The target is a HicA-related toxin-antitoxin protein from Hyphomicrobiales, possibly a single domain of a longer chain. HicA toxins are generally known as small enzymes that cut messenger RNA.

Target sequence: MPLPGEDAGAPVPMSSKRLEKMRTNPRNDWTIEDIVKVCRDLGMNCHRPSSGSHYTVSSGFLVGALTVPYKRPIKPVYIRQLVSLADAHVRASSGGAGE

The binder is a nanobody of 126 residues, a single antibody domain that meets its target mainly through three loops, CDR1, CDR2 and CDR3. Residues in both proteins are numbered sequentially along the chain, not by an antibody scheme.

Starting nanobody sequence: QVQLVESGGGLVQPGGSLRLSCAASGSIYDIPITGWYRQAPGKQRELVAHITTRGLIRYADSVKGRFTISRDNAKNTVYLQMNSLKPEDTAVYYCNEKVYTLSVGPPPSLEVYESWGQGTQVTVSS

Structure prediction before any mutation:
Amino acid sequence: MPLPGEDAGAPVPMSSKRLEKMRTNPRNDWTIEDIVKVCRDLGMNCHRPSSGSHYTVSSGFLVGALTVPYKRPIKPVYIRQLVSLADAHVRASSGGAGE
Amino acid sequence: QVQLVESGGGLVQPGGSLRLSCAASGSIYDIPITGWYRQAPGKQRELVAHITTRGLIRYADSVKGRFTISRDNAKNTVYLQMNSLKPEDTAVYYCNEKVYTLSVGPPPSLEVYESWGQGTQVTVSS
């Protein structure tokens, strides 16, 4: 049965072409919607506080979180931080990929 | 700091079942990733399955549908139910616990705290 156990809270090893573009060009005109899409692709949490101008990005596999102001364009420092978080997320969720 | 005690290995016929247990002792207030890796002779150690305290689970493709990982938070114990066992499942199974902590400050840093059990042999033989 190829489907059953895979659905129960474990869908991780996704890739994101958008993340790779962010890695190579963090100075591009990135938006908070781009970050939300990356989080969806990789299975990371992206949470908007009640009324704030920031999003919180986190992973169920990591201790730690990133706070990103959503004003466009997203400054390159936050894009680089997202890439670092996403890389750690993929590593932790895969059981240490890159053995 | 964290000590992992495995049990449940043994010898079983193909198609049989075993249940591995991994009990953790020490502080567990962090959010650990706990699971099993296995190593057959002459092969690299590979992930079998892991689970977080929040119920995020991953299985190796080779065991999906046959193995089930679960966690009993009250006992700080993670279980691996292994059904429909095959000779290629023969290996030493190691319990592992990791905590990944990311700081995104400049420079970004990732700390990994890791513990291993001593291993338990699983042998599937006709």
């Amino acid at each position: 049965m190829p489907l059953p156990g895979e659905d129960a809270g474990a869908p991780v090893p996704m890739s994101s072409k958008r993340l790779e573009k962010m890695r190579t060009n963090p100075r591009n005109d990135w938006t908070i919607e781009d970050i939300v899409k990356v989080c969806r692709d990789l299975g990371m949490n992206c949470h908007r506080p009640s009324s704030g101008s920031h999003y919180t990005v986190s992973s169920g596999f990591l201790v730690g979180a990133l706070t990103v102001p959503y004003k466009r364009p997203i400054k390159p420092v936050y894009i680089r931080q997202l890439v670092s978080l996403a890389d750690a997320h993929v590593r932790a969720s895969s059981g240490g990929a890159g053995e | 700091q964290v000590q992992l005690v495995e049990s449940g290995g043994g010898l079983v016929q193909p198609g049989g079942s075993l249940r591995l247990s991994c009990a953790a002792s020490g502080s567990i207030y962090d959010i650990p990733i706990t699971g099993w890796y296995r190593q057959a002779p002459g092969k690299q150690r590979e992930l079998v399955a892991h689970i977080t305290t929040r119920g995020l689970i991953r299985y190796a493709d080779s065991v999906k549908g046959r193995f089930t990982i679960s966690r009993d938070n009250a006992k700080n114990t993670v279980y691996l139910q292994m059904n429909s066992l095959k000779p290629e499942d023969t290996a030493v199974y190691y319990c592992n616990e990791k905590v990944y902590t990311l700081s995104v400050g400049p420079p970004p840093s990732l700390e990994v705290y890791e513990s291993w059990g001593q291993g338990t042999q699983v042998t599937v033989s006709s």

No binding has been measured here: every structure, and every statement about affinity, is a computed prediction.

In the starting model, the nanobody sits against two parts of the target. One is the loop from G60 to V63; the other is a helical stretch from Q81 to S94, with G95 just beyond it. From CDR1, binder I33 rests against target F61 and A92. From CDR2, T52 and L56 cover F61, while H50 and R58 reach S93 and S94. CDR3 does the most: Y100 lies over L62, R91 and A92, and Y100 and L102 both pair backbone to backbone with V63. Further along CDR3, L102, V104, P108 and L110 follow the helix at L85, Q81, S84 and A88. Framework residue Y37 adds a side-chain hydrogen bond to the backbone of G95.

Each mutant below is compared with the parent, the best design so far.

## Mutant 1: D30P

The CDR1 mutation D30P is expected to reduce affinity greatly, so the parent stays. In the parent, D30 has no lasting contact with the target. With proline there, the model no longer settles on a reliable pose for the complex. The contacts do not explain so large an effect, since no interaction is removed directly.

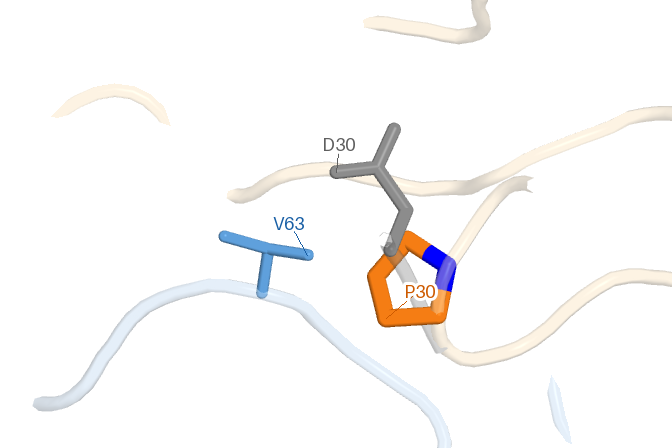
Close-up of D30P, with the old side chain in gray, the new one in orange and target residue V63 in blue. Each close-up shows one of several predicted models, with close polar atoms joined by dashes; the text follows the consensus of the predictions, so the two can differ.

## Mutant 2: L56I

In CDR2, L56I is expected to reduce affinity by a large margin, and the parent is kept. L56 lies against target G60 and F61. Isoleucine is just as greasy and the same size, yet the predicted pose becomes unreliable. Since only the branching of the side chain differs, its shape probably matters here.

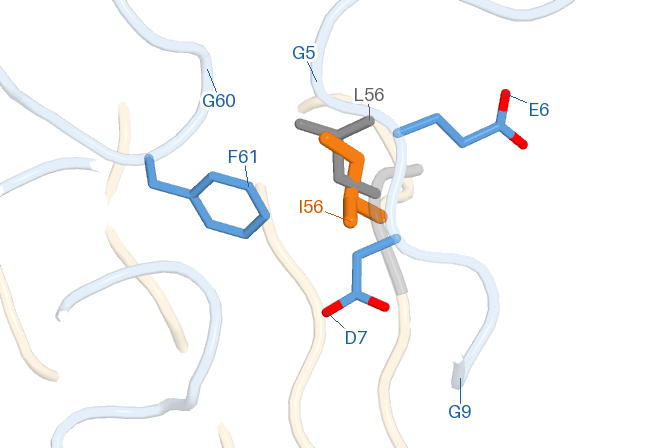
Close-up of L56I near target residues G60 and F61, with G5, E6, D7 and G9 also drawn.

## Mutant 3: I57T

A large reduction in affinity is expected from I57T, also in CDR2, and the parent is unchanged. I57 makes no lasting contact with the target, but the mutant has no dependable pose. Threonine is smaller and more polar than isoleucine. Even so, the contacts give no reason for the loss.

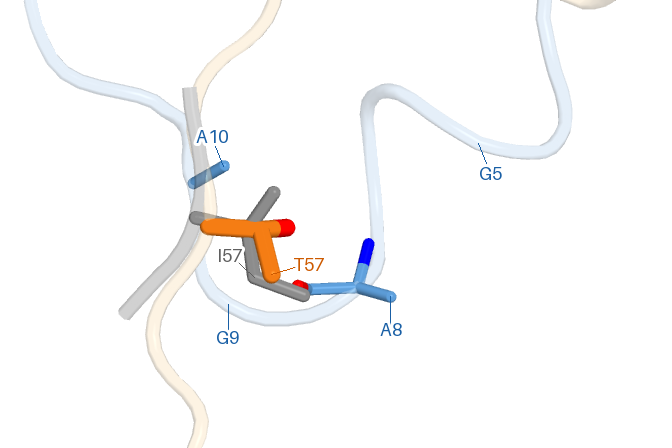
Close-up of I57T, laid onto the earlier design's pose, with target residues G5, A8, G9 and A10.

## Mutant 4: R58S

R58S, at the far end of CDR2, is expected to reduce affinity strongly; the parent stands. The long side chain of R58 rests against target S94. The much shorter serine instead forms a hydrogen bond to the backbone of S93. That new bond does not make up for the change, perhaps because serine lacks arginine's length and positive charge.

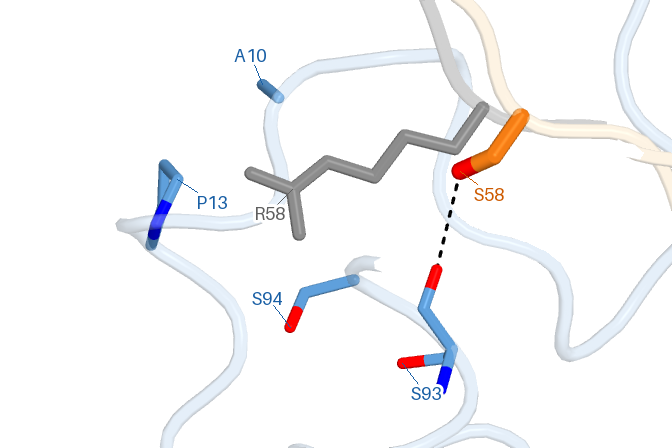
Close-up of R58S with target residues A10, P13, S93 and S94.

## Mutant 5: I31N

I31N, in CDR1, is expected to enhance affinity, and this mutant becomes the new parent. I31 only grazes target G60. Asparagine's side chain forms hydrogen bonds to the backbone of G60 and L62. A polar side chain can use exposed backbone in a way isoleucine cannot, which may contribute to the gain, though the contacts do not show how much.

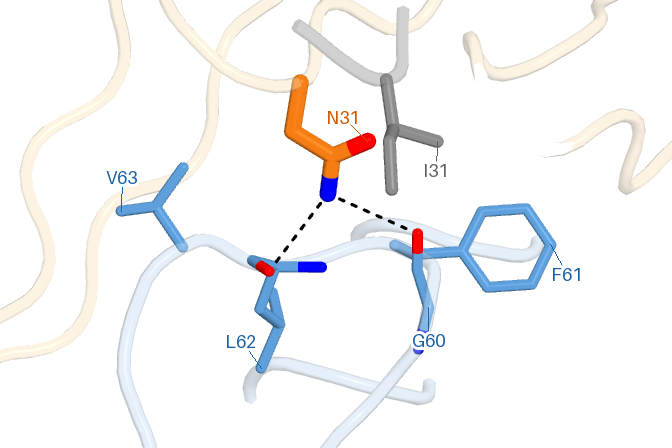
Close-up of I31N with target residues G60, F61, L62 and V63.

## Mutant 6: T52S

With N31 in place, T52S in CDR2 is expected to reduce affinity, and the parent is retained. Both threonine and serine lie against target F61, and L110 even picks up a contact with R91. What serine lacks is a methyl group, so the likeliest reason is a thinner greasy surface against the aromatic ring of F61.

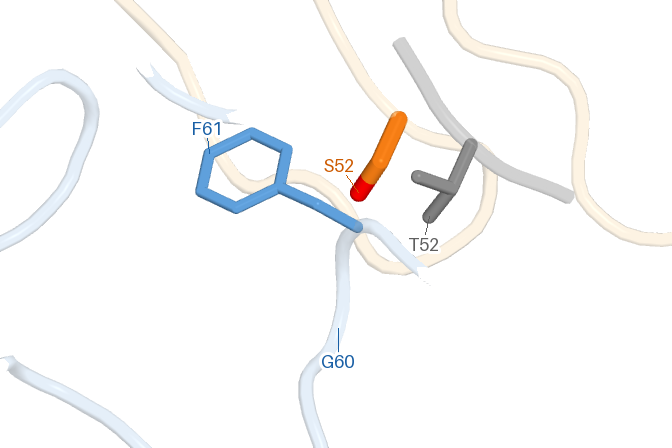
Close-up of T52S with target residues G60 and F61.

## Mutant 7: N31W

Returning to CDR1, N31W is expected to reduce affinity, so N31 remains. The side-chain hydrogen bonds to G60 and L62 disappear, and the tryptophan leans on target V63 instead. Elsewhere H50 gains contact with F61, while R58 loses its hydrogen bond to the backbone of S94. Tryptophan's bulk may be hard to fit here without disturbing its neighbors.

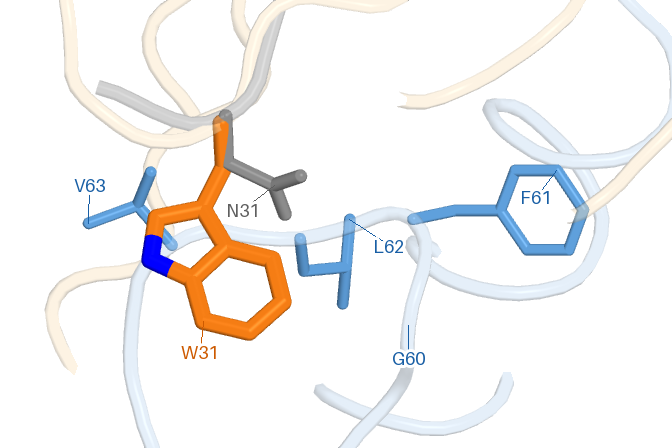
Close-up of N31W with target residues G60, F61, L62 and V63.

## Mutant 8: L102F

The CDR3 mutation L102F is expected to enhance affinity, and the parent now carries both N31 and F102. The backbone pairing with target V63 is kept. Where leucine touches L85 alone, phenylalanine covers S84 as well. V104 loses its backbone hydrogen bond to Q81, so the gain comes in spite of a lost contact. The larger aromatic surface on the helix is a plausible reason.

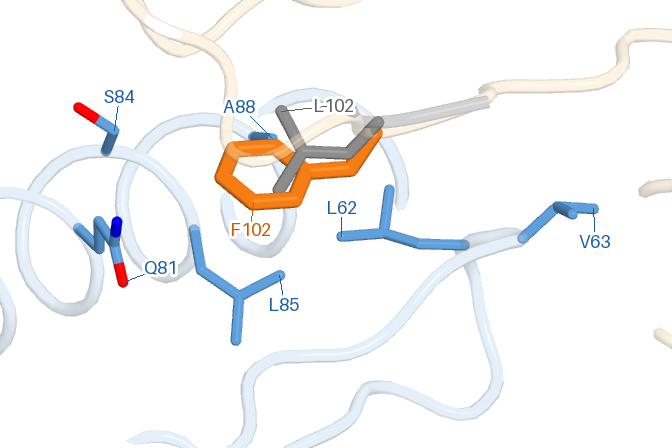
Close-up of L102F with target residues L62, V63, Q81, S84, L85 and A88.

## Mutant 9: Y100T

Y100T, in CDR3, is expected to reduce affinity, and the parent is kept. Y100 spans target L62, R91 and A92; threonine reaches only L62, though its backbone still pairs with V63. The hydrogen bonds of N31 and the contact between I33 and A92 are also lost, while V112 gains G98. Threonine is probably too small to fill the space.

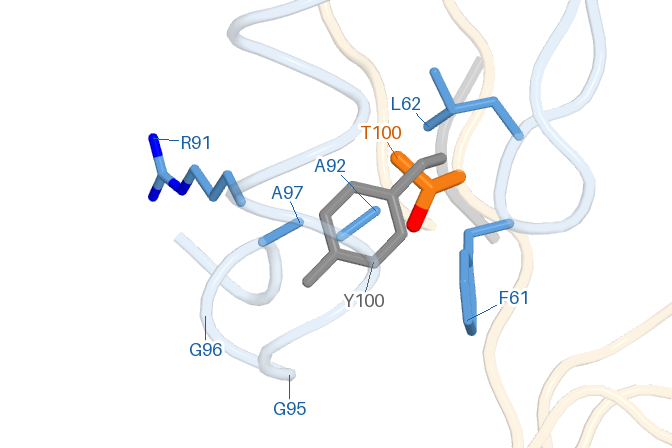
Close-up of Y100T with target residues F61, L62, R91, A92, G95, G96 and A97.

## Mutant 10: N31L

For N31L, in CDR1, affinity is expected to stay about the same, and the parent is not replaced. Leucine gives up both hydrogen bonds to the G60 and L62 backbone and touches target V63 instead. One kind of contact may stand in for the other, greasy for polar.

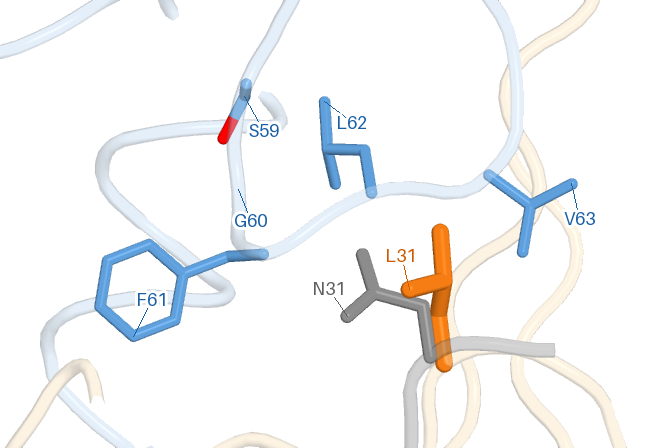
Close-up of N31L with target residues S59, G60, F61, L62 and V63.

## Mutant 11: L110F

L110F, late in CDR3, is expected to reduce affinity greatly; the parent holds. Phenylalanine keeps the contact with target A88 and adds R91. In exchange, Y100 loses R91, P108 loses S84, and N31 loses its bond to L62. The larger ring seems to crowd its neighbors, so one added contact comes at the cost of several.

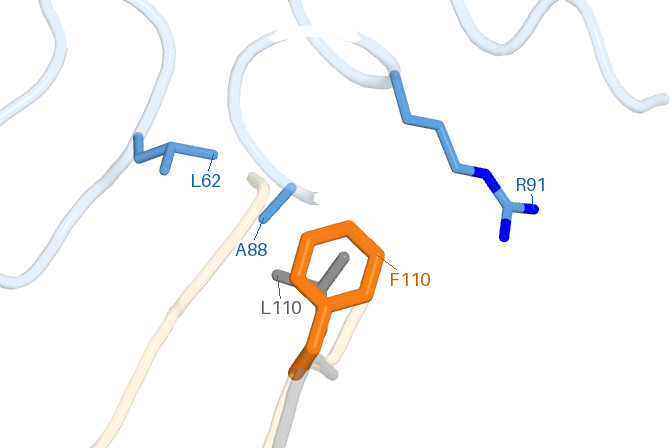
Close-up of L110F with target residues L62, A88 and R91.

## Mutant 12: D30P

D30P returns, now beside N31 and F102, and is expected to leave affinity about the same; the parent stays. Both aspartate and proline merely brush target V63. N31 loses its hydrogen bonds to G60 and L62, with no clear predicted cost. In the starting design the same mutation looked very damaging, so its effect depends on the surrounding sequence, or one of the predictions is unsure. The contacts cannot say which.

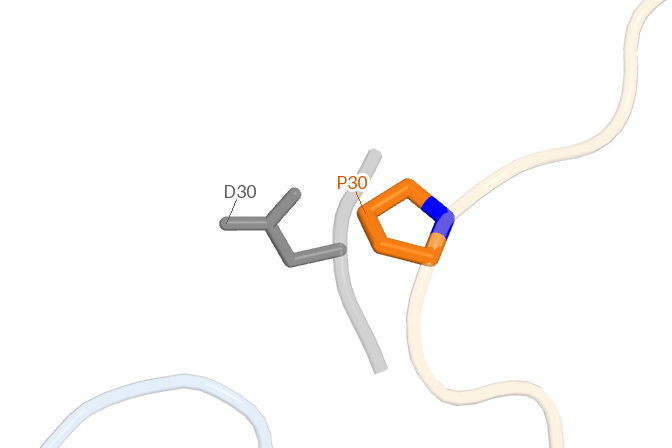
Close-up of D30P, where no target residue is close enough to be drawn.

## Mutant 13: Y100I

Little change in affinity is expected from Y100I, and the parent is kept. Isoleucine still covers target L62 and A92, and keeps the backbone pairing with V63. It loses R91 but reaches A97, which V112 now touches too. N31's bond to L62 and I33's contact with A92 are lost. A fairly large greasy side chain seems to be enough here, even without an aromatic ring.

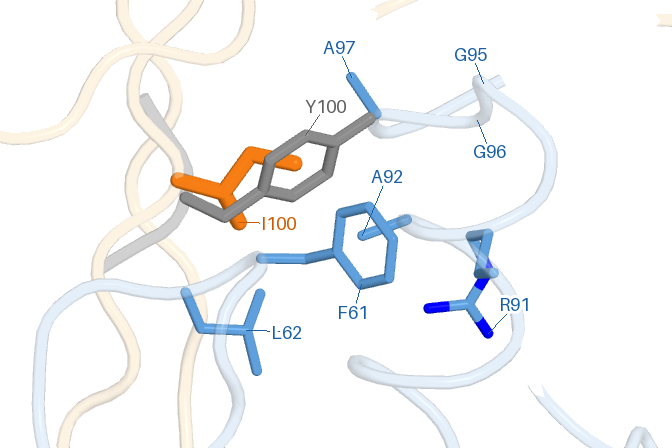
Close-up of Y100I with target residues F61, L62, R91, A92, G95, G96 and A97.

## Mutant 14: N31S

N31S is expected to make no clear difference to affinity, so the parent is unchanged. Serine is too short to keep asparagine's hydrogen bonds to target G60 and L62, and it makes no lasting contact of its own. Those bonds therefore look less decisive than they first appear, at least once F102 is present.

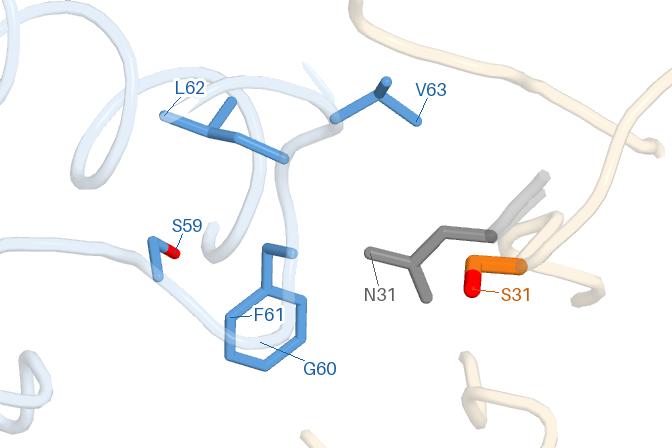
Close-up of N31S with target residues S59, G60, F61, L62 and V63.

## Mutant 15: Y100G

Y100G is expected to reduce affinity by a large margin, and Y100 remains. Glycine has no side chain, so contact with target L62, R91 and A92 vanishes and only the backbone pairing with V63 survives. N31's hydrogen bonds and I33's contact with A92 go as well. The backbone pairing alone does not appear to be enough.

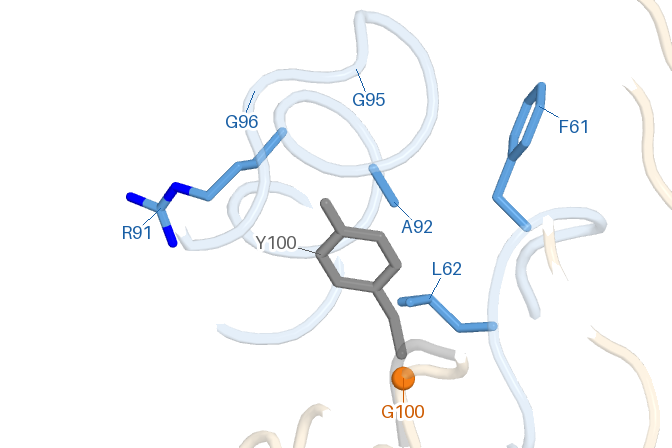
Close-up of Y100G with target residues F61, L62, R91, A92, G95 and G96.

## Mutant 16: K98Q

K98Q, at the start of CDR3, is expected to keep affinity about where it is, and the parent stands. Lysine and glutamine both make only slight contact with target G95. The mutation removes a positive charge, but that charge has no evident partner in the contacts, which fits the lack of change.

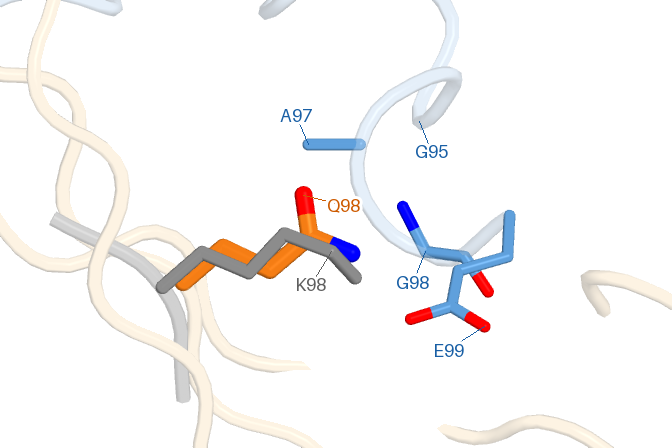
Close-up of K98Q with target residues G95, A97, G98 and E99.

## Mutant 17: Y100F

Affinity is expected to hold steady with Y100F, and the parent is not replaced. Phenylalanine touches the same target residues as tyrosine, L62, R91 and A92, and keeps the pairing with V63. The only thing removed is the hydroxyl group, which therefore seems to add little.

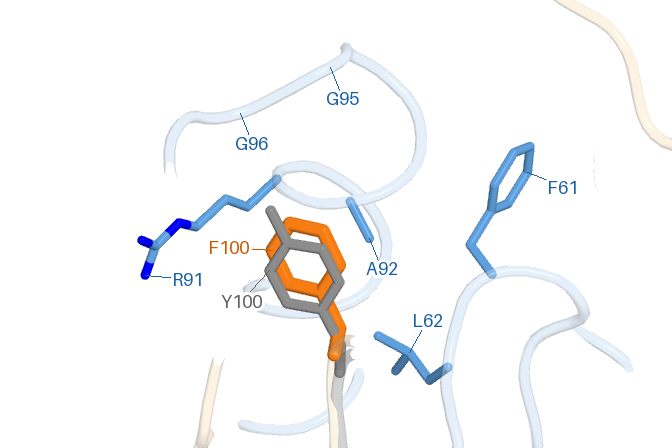
Close-up of Y100F with target residues F61, L62, R91, A92, G95 and G96.

## Mutant 18: Y100R

Y100R is expected to reduce affinity greatly, so the parent is kept. Arginine still lies against target L62 and A92 and pairs with V63, but contact with R91 is lost, as is I33's contact with A92. Arginine is long enough to fill space, so its charge is the likelier problem: it sits in a greasy patch close to the target's own positive R91.

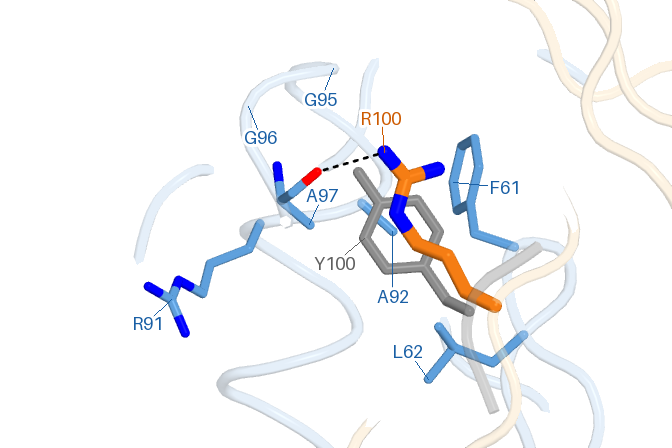
Close-up of Y100R with target residues F61, L62, R91, A92, G95, G96 and A97.

## The best design

The best design is the starting nanobody with I31N + L102F, and it is expected to enhance affinity over the start.

Final nanobody sequence: QVQLVESGGGLVQPGGSLRLSCAASGSIYDNPITGWYRQAPGKQRELVAHITTRGLIRYADSVKGRFTISRDNAKNTVYLQMNSLKPEDTAVYYCNEKVYTFSVGPPPSLEVYESWGQGTQVTVSS

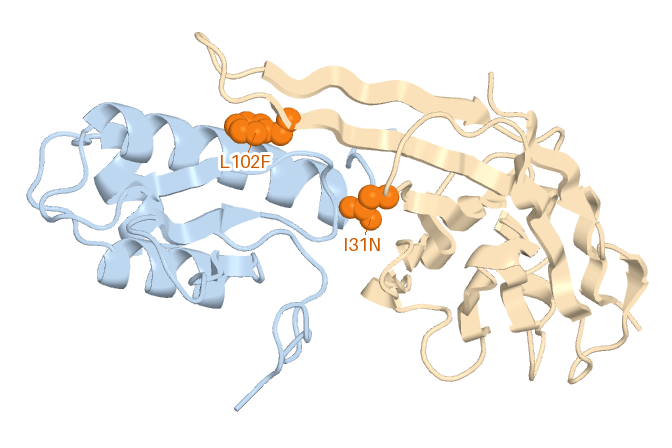
The whole final complex, with the target in pale blue, the binder in pale orange and the changed side chains as orange spheres.

## What this target asks of a binder

The predictions favor a greasy CDR3 laid along the loop at L62 and V63 and the helix beside it. Position 100 matters most clearly. It wants a sizable uncharged side chain: tyrosine, phenylalanine and isoleucine look equivalent, threonine is weaker, and glycine and arginine are much worse. At 102, phenylalanine is favored over leucine, probably for its broader cover of S84 and L85. At 110, leucine suits the space by A88, and a larger ring is best avoided.

In CDR2, F61 is the landmark. The predictions favor leucine at 56 and threonine at 52, where even small changes are costly. Arginine is favored over serine at 58, near S93 and S94. I57 is best left alone, although the contacts do not show why.

Position 31 is more forgiving. Asparagine improves on isoleucine in the starting design, but serine and leucine do about as well as asparagine once F102 is present, so its hydrogen bonds should not be given too much credit. Tryptophan is the one to avoid there. Proline at 30 remains an open question, since its predicted effect changes with the background, and position 98 tolerates the loss of its charge.